User: The target is a DUF3224 domain-containing protein: MEEDNMSLSARFRVDGFEPRHVTGLDVDWVSVLTFAKTFTDGILGHASTLFMSAGDEGARSYVATERITGRTDDGRQGSITVQHGGLESDPASWFGHIVPKTGTDDFADWSGSARILHDDQGAYFEITLT

The starting nanobody, numbered sequentially, is: QVQLQESGGGLVQPGGSLRLSCAASGSIYRDNTMGWYRQTPGNQRELVATIGTRGKTNYADSLKGRFTISRENAENTVYLQMNSLKPEDTAIYYCKYYIEFIHEGRLDYWGQGTQVTVSS

Predicted starting complex, target first:
């Protein structure tokens, strides 16, 4: 007996960013940003992202933790927390997970993968519930 | 949010030189690209040159050798040295600042433009 998995694609744009200083860490080998996203398709809503990166151009890596709040086409609403990242030049390293038990409202039981992919229209989260 | 302030445009005779500058202020991310594009009436903006924070440059092939891009990271300022100017270099020159957040997306910022006129 196979479990049905729901998949959706959630498109977003980055609206802005702010560099963040980490108290007690005065170094330049890592960068920390926050940015805001607007989700425009699949999920209609917004997100706040904590983004941390290291490395040089072409060989960078990042991890991010992000809270997505919005509504799906079928009217479900809520928030989820996602952690994602990867090596810039190695797509096999790209990952993302819905952090279990962090969802709210209609998304309370959401878990599974949530990683960023690209197509001709740009970046989107591929979300697969499990 | 990033603000760009361009300067250095003007009128120059053929064979002359100009140096454009563009200072970025606001929310600065250390891994950014700055550069210059130019536009003539009725045409799309075309690449002139870009430079990353670690000095990697990219030039439009036809302009390499006459134009040199450089930057001062401490001041978040990019420069375009334009030598041996020709009438066809007459255009509005736009500063561009952009950030690619690895594979999450991109933010682009443009200056207001500065006119360069090379009179014959």
């Amino acid at each position: 007996m196979e479990e049905d998995n729901m998949s959706l694609s959630a498109r977003f744009r980055v609206d802005g960013f702010e560099p963040r200083h980490v108290t007690g860490l005065d170094v330049d080998w890592v960068s920390v940003l926050t940015f805001a996203k607007t989700f425009t398709d699949g999920i209609l809503g917004h997100a706040s992202t904590l983004f941390m990166s290291a490395g040089d151009e072409g060989a960078r890596s990042y991890v991010a933790t992000e809270r997505i709040t919005g509504r799906t086409d079928d009217g479900r609403q809520g928030s989820i927390t996602v952690q994602h990242g990867g090596l810039e030049s190695d797509p096999a390293s790209w990952f993302g997970h819905i952090v279990p038990k962090t969802g709210t409202d209609d998304f309370a039981d959401w878990s599974g993968s949530a990683r960023i992919l690209h197509d001709d229209q740009g970046a989107y989260f591929e979300i697969t519930l499990t | 949010q990033v603000q760009l302030q361009e300067s250095g445009g003007g009128l120059v005779q053929p064979g002359g030189s100009l140096r454009l500058s563009c200072a970025a202020s606001g929310s600065i991310y250390r891994d950014n690209t700055m550069g210059w594009y130019r536009q003539t009436p009725g045409n799309q903006r075309e690449l002139v040159a870009t430079i990353g924070t670690r000095g990697k440059t990219n030039y439009a092939d036809s302009l390499k050798g006459r134009f040199t891009i450089s930057r001062e990271n401490a001041e978040n300022t990019v420069y375009l040295q334009m030598n041996s100017l020709k009438p066809e270099d007459t255009a509005i020159y736009y500063c561009k600042y952009y950030i690619e957040f690895i594979h999450e997306g991109r933010l682009d910022y443009w200056g207001q433009g500065t006119q360069v006129t090379v009179s014959s």

How does it sit?

Reply: Every structure and binding effect here is a computed estimate, not a measurement. CDR3 lies across the target's strands. Binder F101 touches target V14, F17, L33, F35 and F51, while binder I102 and H103 flank target Y62, and binder E104 forms a salt bridge with target K37. Binder L107 covers target V14 through F17. CDR1 also meets target F17, and R54 in CDR2 pairs with target D56.

User: What does F101V+E104W do to the nanobody?

Reply: It ranks about the same, so the start remains the incumbent. The smaller valine gives up target V14 and F17. Tryptophan abandons the K37 salt bridge and touches V14 instead. New polar contacts, including binder E100 pairing with target R60, may compensate.

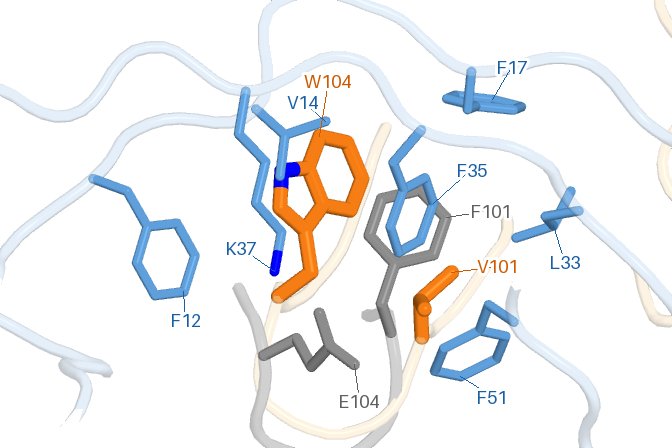
F101V+E104W near target V14, F35 and K37, with old side chains gray, new ones orange and target residues blue. The close-ups each come from a single predicted structure, whose polar contacts are dashed; some don't hold up in repeat predictions, and the text doesn't count them.

User: And S27Y+Y29F?

Reply: The ranking holds level, and neither is kept. Hydrogen bonds to target E18 and S53 disappear, while binder Y27 lies against target F17, E18 and P19, perhaps an even trade.

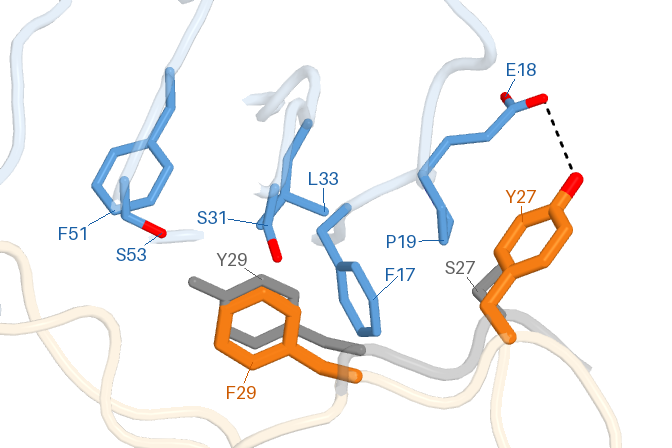
S27Y+Y29F beside target F17, E18, P19 and S53.

User: What about H103L?

Reply: This ranks better and becomes the incumbent. Leucine loses histidine's hydrogen bond to target Y62 but still nestles against Y62, W94 and I116, keeping the backbone hydrogen bond to H118. That largely hydrophobic patch probably prefers a compact nonpolar side chain.

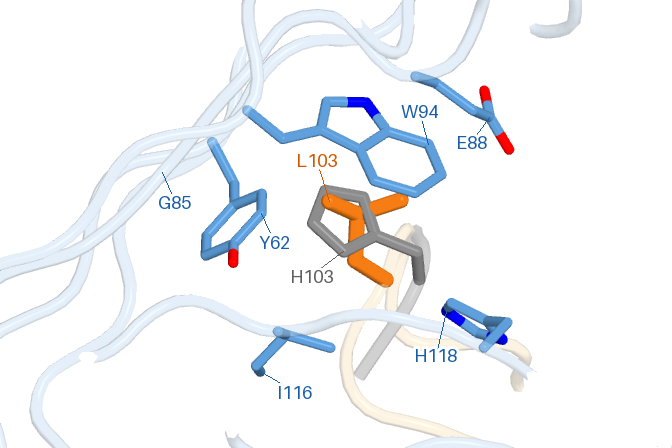
H103L among target Y62, W94, I116 and H118.

User: How does I102W+L103Y fare?

Reply: It is expected to be a weaker binder and is dropped. Tryptophan leaves target F51 and S61 for G86 and L87, while tyrosine adds contact with H118. The larger rings may fit poorly, though this round cannot separate their effects.

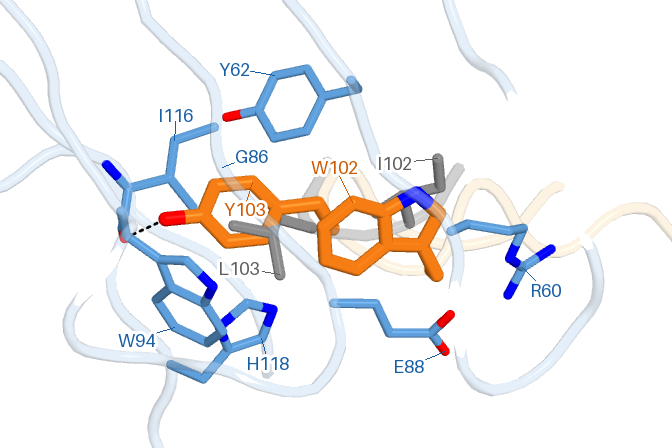
I102W+L103Y near target R60, Y62 and W94.

User: And L103F?

Reply: It ranks worse, so leucine stays. Phenylalanine trades target I116 for G86, E88 and H118, and binder E100 loses its backbone hydrogen bond to target R60. Since both side chains are nonpolar, shape seems to matter here.

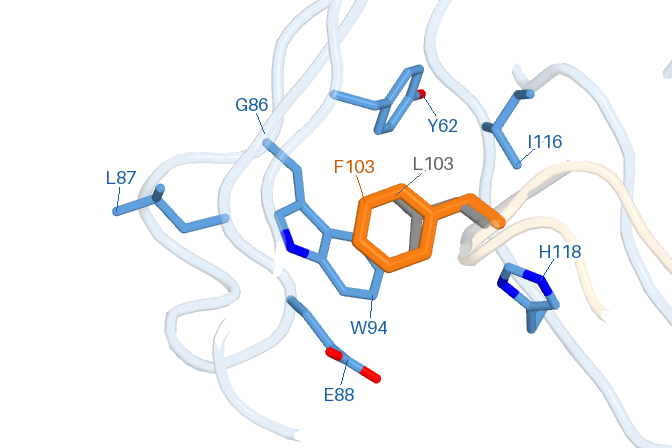
L103F near target Y62, E88, W94 and I116.

User: What happens with Y29F?

Reply: Little changes in the ranking, and the incumbent stands. The ring still rests on target F17, S31 and L33, so the lost hydroxyl bond to S53 appears dispensable.

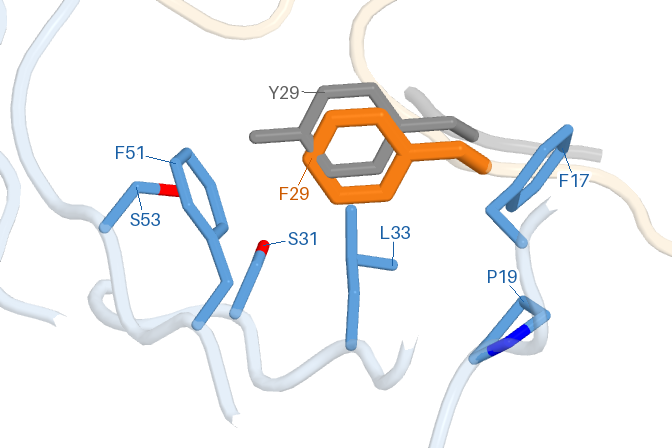
Y29F against target F17, L33 and S53.

User: What about S27D+L107W?

Reply: The pair ranks worse and is discarded. Aspartate loses the hydrogen bond to target E18, whose negative charge might repel it, and only grazes F17. Tryptophan covers the same target residues as leucine. A salt bridge between binder D31 and target R60 also goes, although binder E100 gains one there.

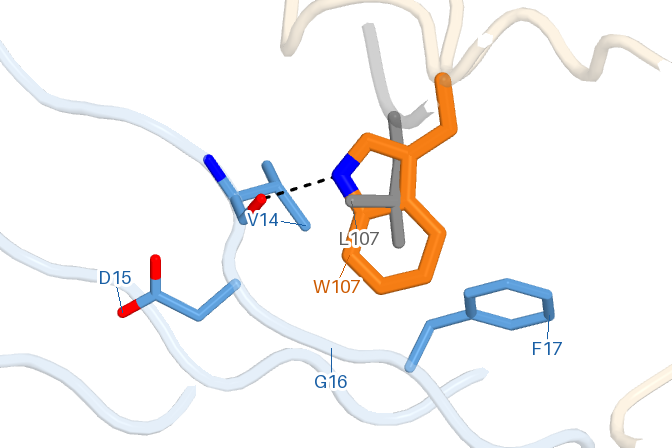
L107W over target V14, D15, G16 and F17.

User: And R54K?

Reply: It ties with the incumbent, which stays. Lysine preserves both the packing and the salt bridge with target D56, so the two positive side chains look interchangeable.

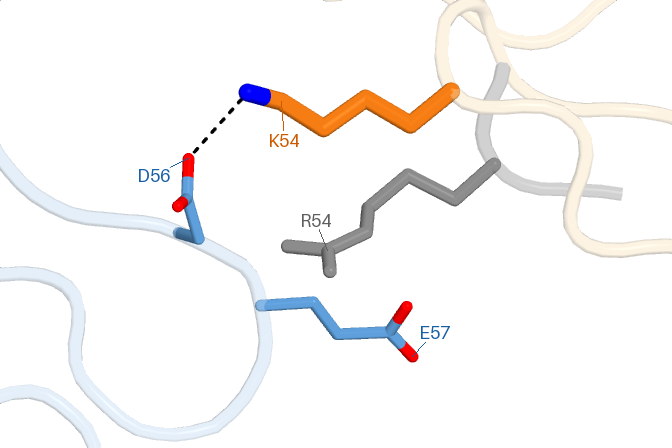
R54K beside target D56 and E57.

User: How about I99L+L107H?

Reply: Weaker binding is predicted, so neither is adopted. Binder L99 still meets target F17. Histidine hydrogen-bonds to the target's V14 backbone but no longer packs against V14, G16 or F17. That lost cover is a plausible cause, though it isn't isolated.

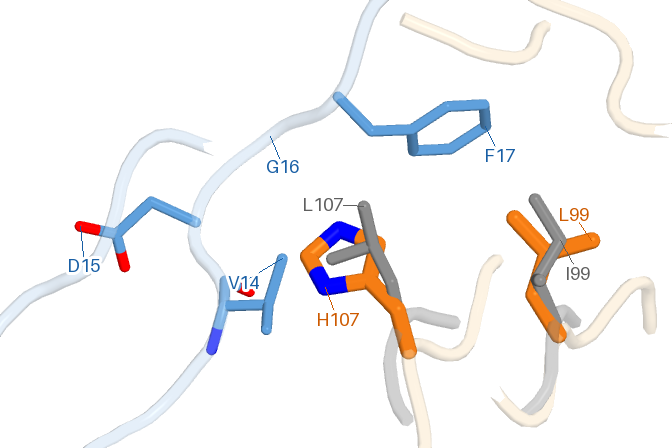
I99L+L107H near target V14, D15 and F17.

User: What does R30K+L107V do?

Reply: It ranks about even, leaving the incumbent in place. Lysine hydrogen-bonds to the target's D28 backbone, where arginine reaches S31. Valine retains only target V14, which suggests that leucine's full reach is not essential.

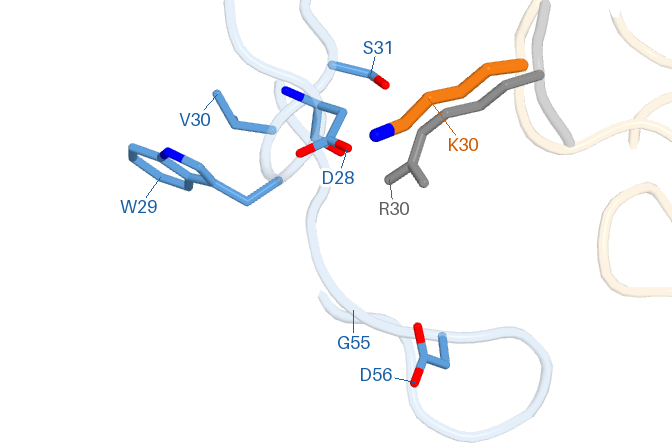
R30K near target D28 and S31.

User: And I28V+I99M?

Reply: The ranking is essentially unchanged, and neither carries forward. Either side chain at binder position 28 merely brushes target F17 and P19. Methionine meets F17 as isoleucine does, so both swaps are conservative.

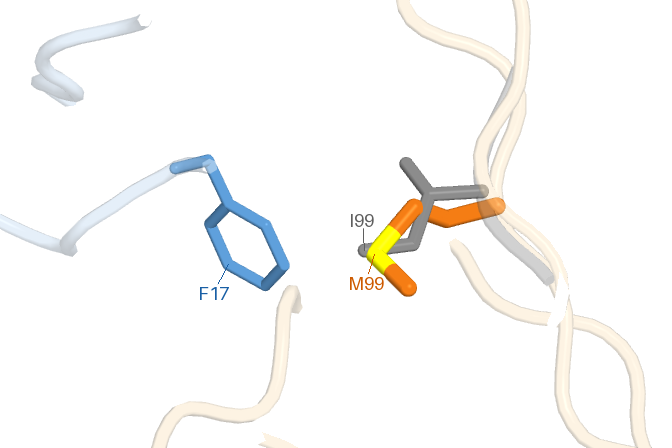
I99M against target F17.

User: What about R54G+E104D?

Reply: This is expected to be a stronger binder and takes over as incumbent. Glycine gives up the salt bridge to target D56. The shorter aspartate keeps the salt bridge to target K37, now packs against it, and hydrogen-bonds to Y62, though it remains near the like-charged E66. A snugger fit could explain the gain, but neither substitution is tested alone.

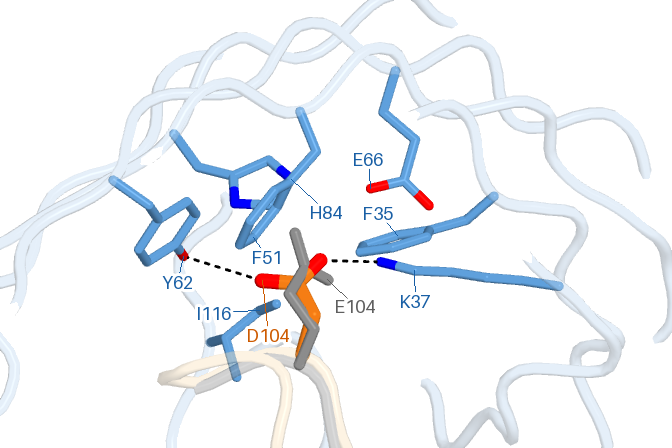
E104D among target F35, K37, Y62 and E66.

User: How does Y29I+L107G do?

Reply: It ranks worse and is set aside. Isoleucine keeps target F17 and L33 and adds P19, but loses S31 and S53. Glycine, lacking a side chain, leaves target V14 through F17 with almost no contact from that position. Either loss could be responsible.

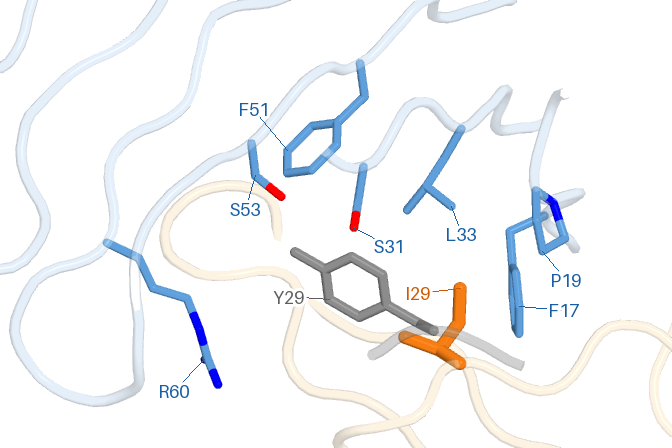
Y29I near target F17, P19, L33 and S53.

User: And D31H+G52T?

Reply: The pair ranks better, making it the new incumbent. Histidine gives up the salt bridge to target R60 but still lies against it, touches D56 and hydrogen-bonds to the G55 backbone. Threonine packs against and hydrogen-bonds to target E57, which glycine hardly reaches. The binder's G54 backbone also bonds to E57, and binder Y29 to R60. Together, the substitutions seem to hold this target loop more fully.

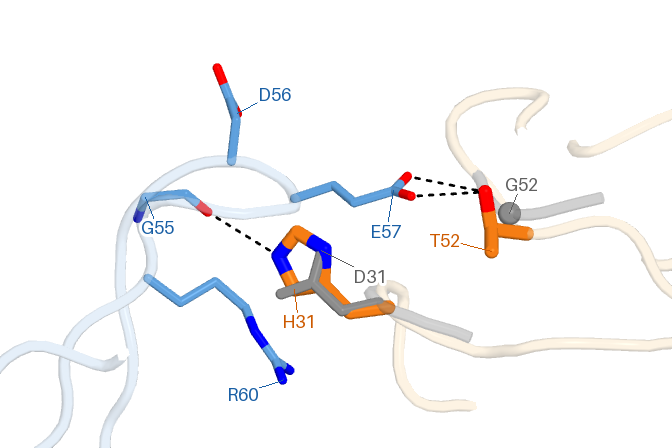
D31H+G52T along target G55, D56, E57 and R60.

User: What happens with I102G+L103R?

Reply: It ranks far worse, and the incumbent stays. Glycine loses nearly all of isoleucine's packing around target F51, R60 and Y62. Arginine adds a hydrogen bond to the target's I116 backbone but brings a charge into a hydrophobic patch. Both changes may be costly, and binder H31 also loses its contacts with target G55 and D56.

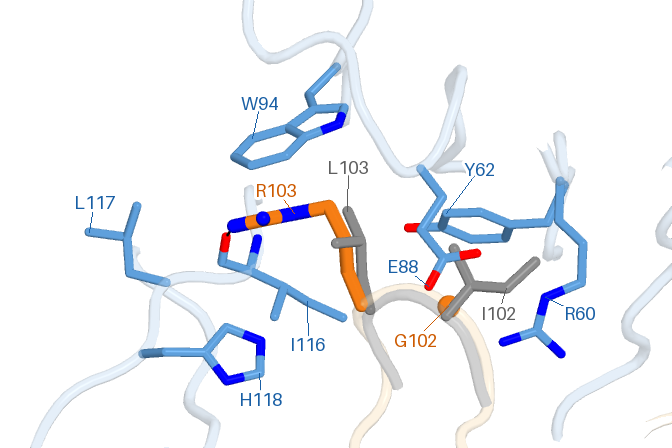
I102G+L103R near target R60, Y62, W94 and I116.

User: And K56R?

Reply: It ranks about the same and is not kept. Arginine forms a salt bridge with target E57, which lysine scarcely touches. The contacts don't explain why this brings no gain.

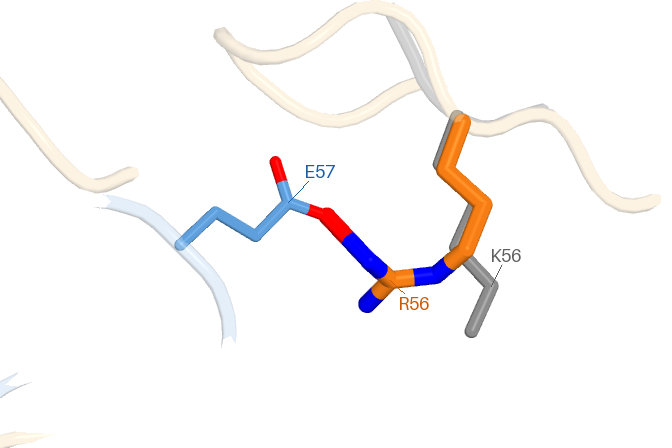
K56R beside target E57.

User: Which design is best overall?

Reply: The one carrying D31H+G52T+R54G+H103L+E104D, which ranks far better than the start and has a moderately confident predicted interface: QVQLQESGGGLVQPGGSLRLSCAASGSIYRHNTMGWYRQTPGNQRELVATITTGGKTNYADSLKGRFTISRENAENTVYLQMNSLKPEDTAIYYCKYYIEFILDGRLDYWGQGTQVTVSS

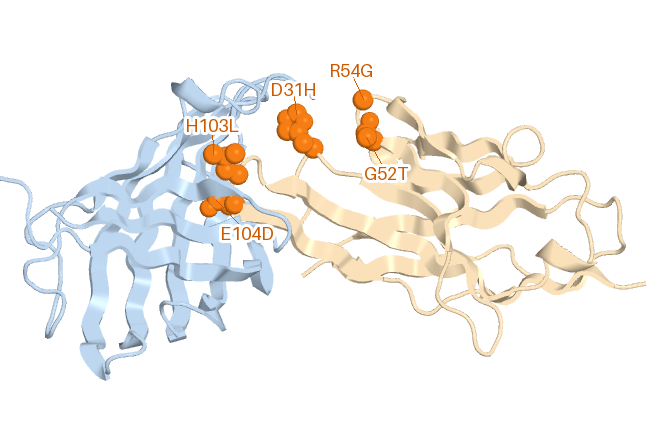
The final complex, with the target pale blue, the binder pale orange and side chains that differ from the start as orange spheres.

User: So what does this target want from a binder?

Reply: The predictions favor a hydrophobic CDR3 core. Binder I102 lies against target F51 and Y62, and L103 against Y62, W94 and I116. Leucine at 103 outranks both histidine and phenylalanine, the clearest evidence from single substitutions. Binder F101 covers the target's hydrophobic strands, although one design with valine there holds level. At binder 104, the best design uses a short acid facing target K37.

Around target F17, the predictions favor an aromatic ring at binder 29, with or without a hydroxyl, and aliphatic side chains at 99 and 107. For the target loop from G55 to R60, they favor hydrogen bonding and packing from binder H31 and T52, together with G54.

Avoid large rings at binder 102 and 103, and especially glycine and arginine there together. Designs with tryptophan, histidine or glycine at 107, aspartate at 27 or isoleucine at 29 also rank worse, though always with a second substitution present. Salt bridges alone are a poor guide: adding one to target E57 changes little, while designs that give up those to D56 and R60 rank better.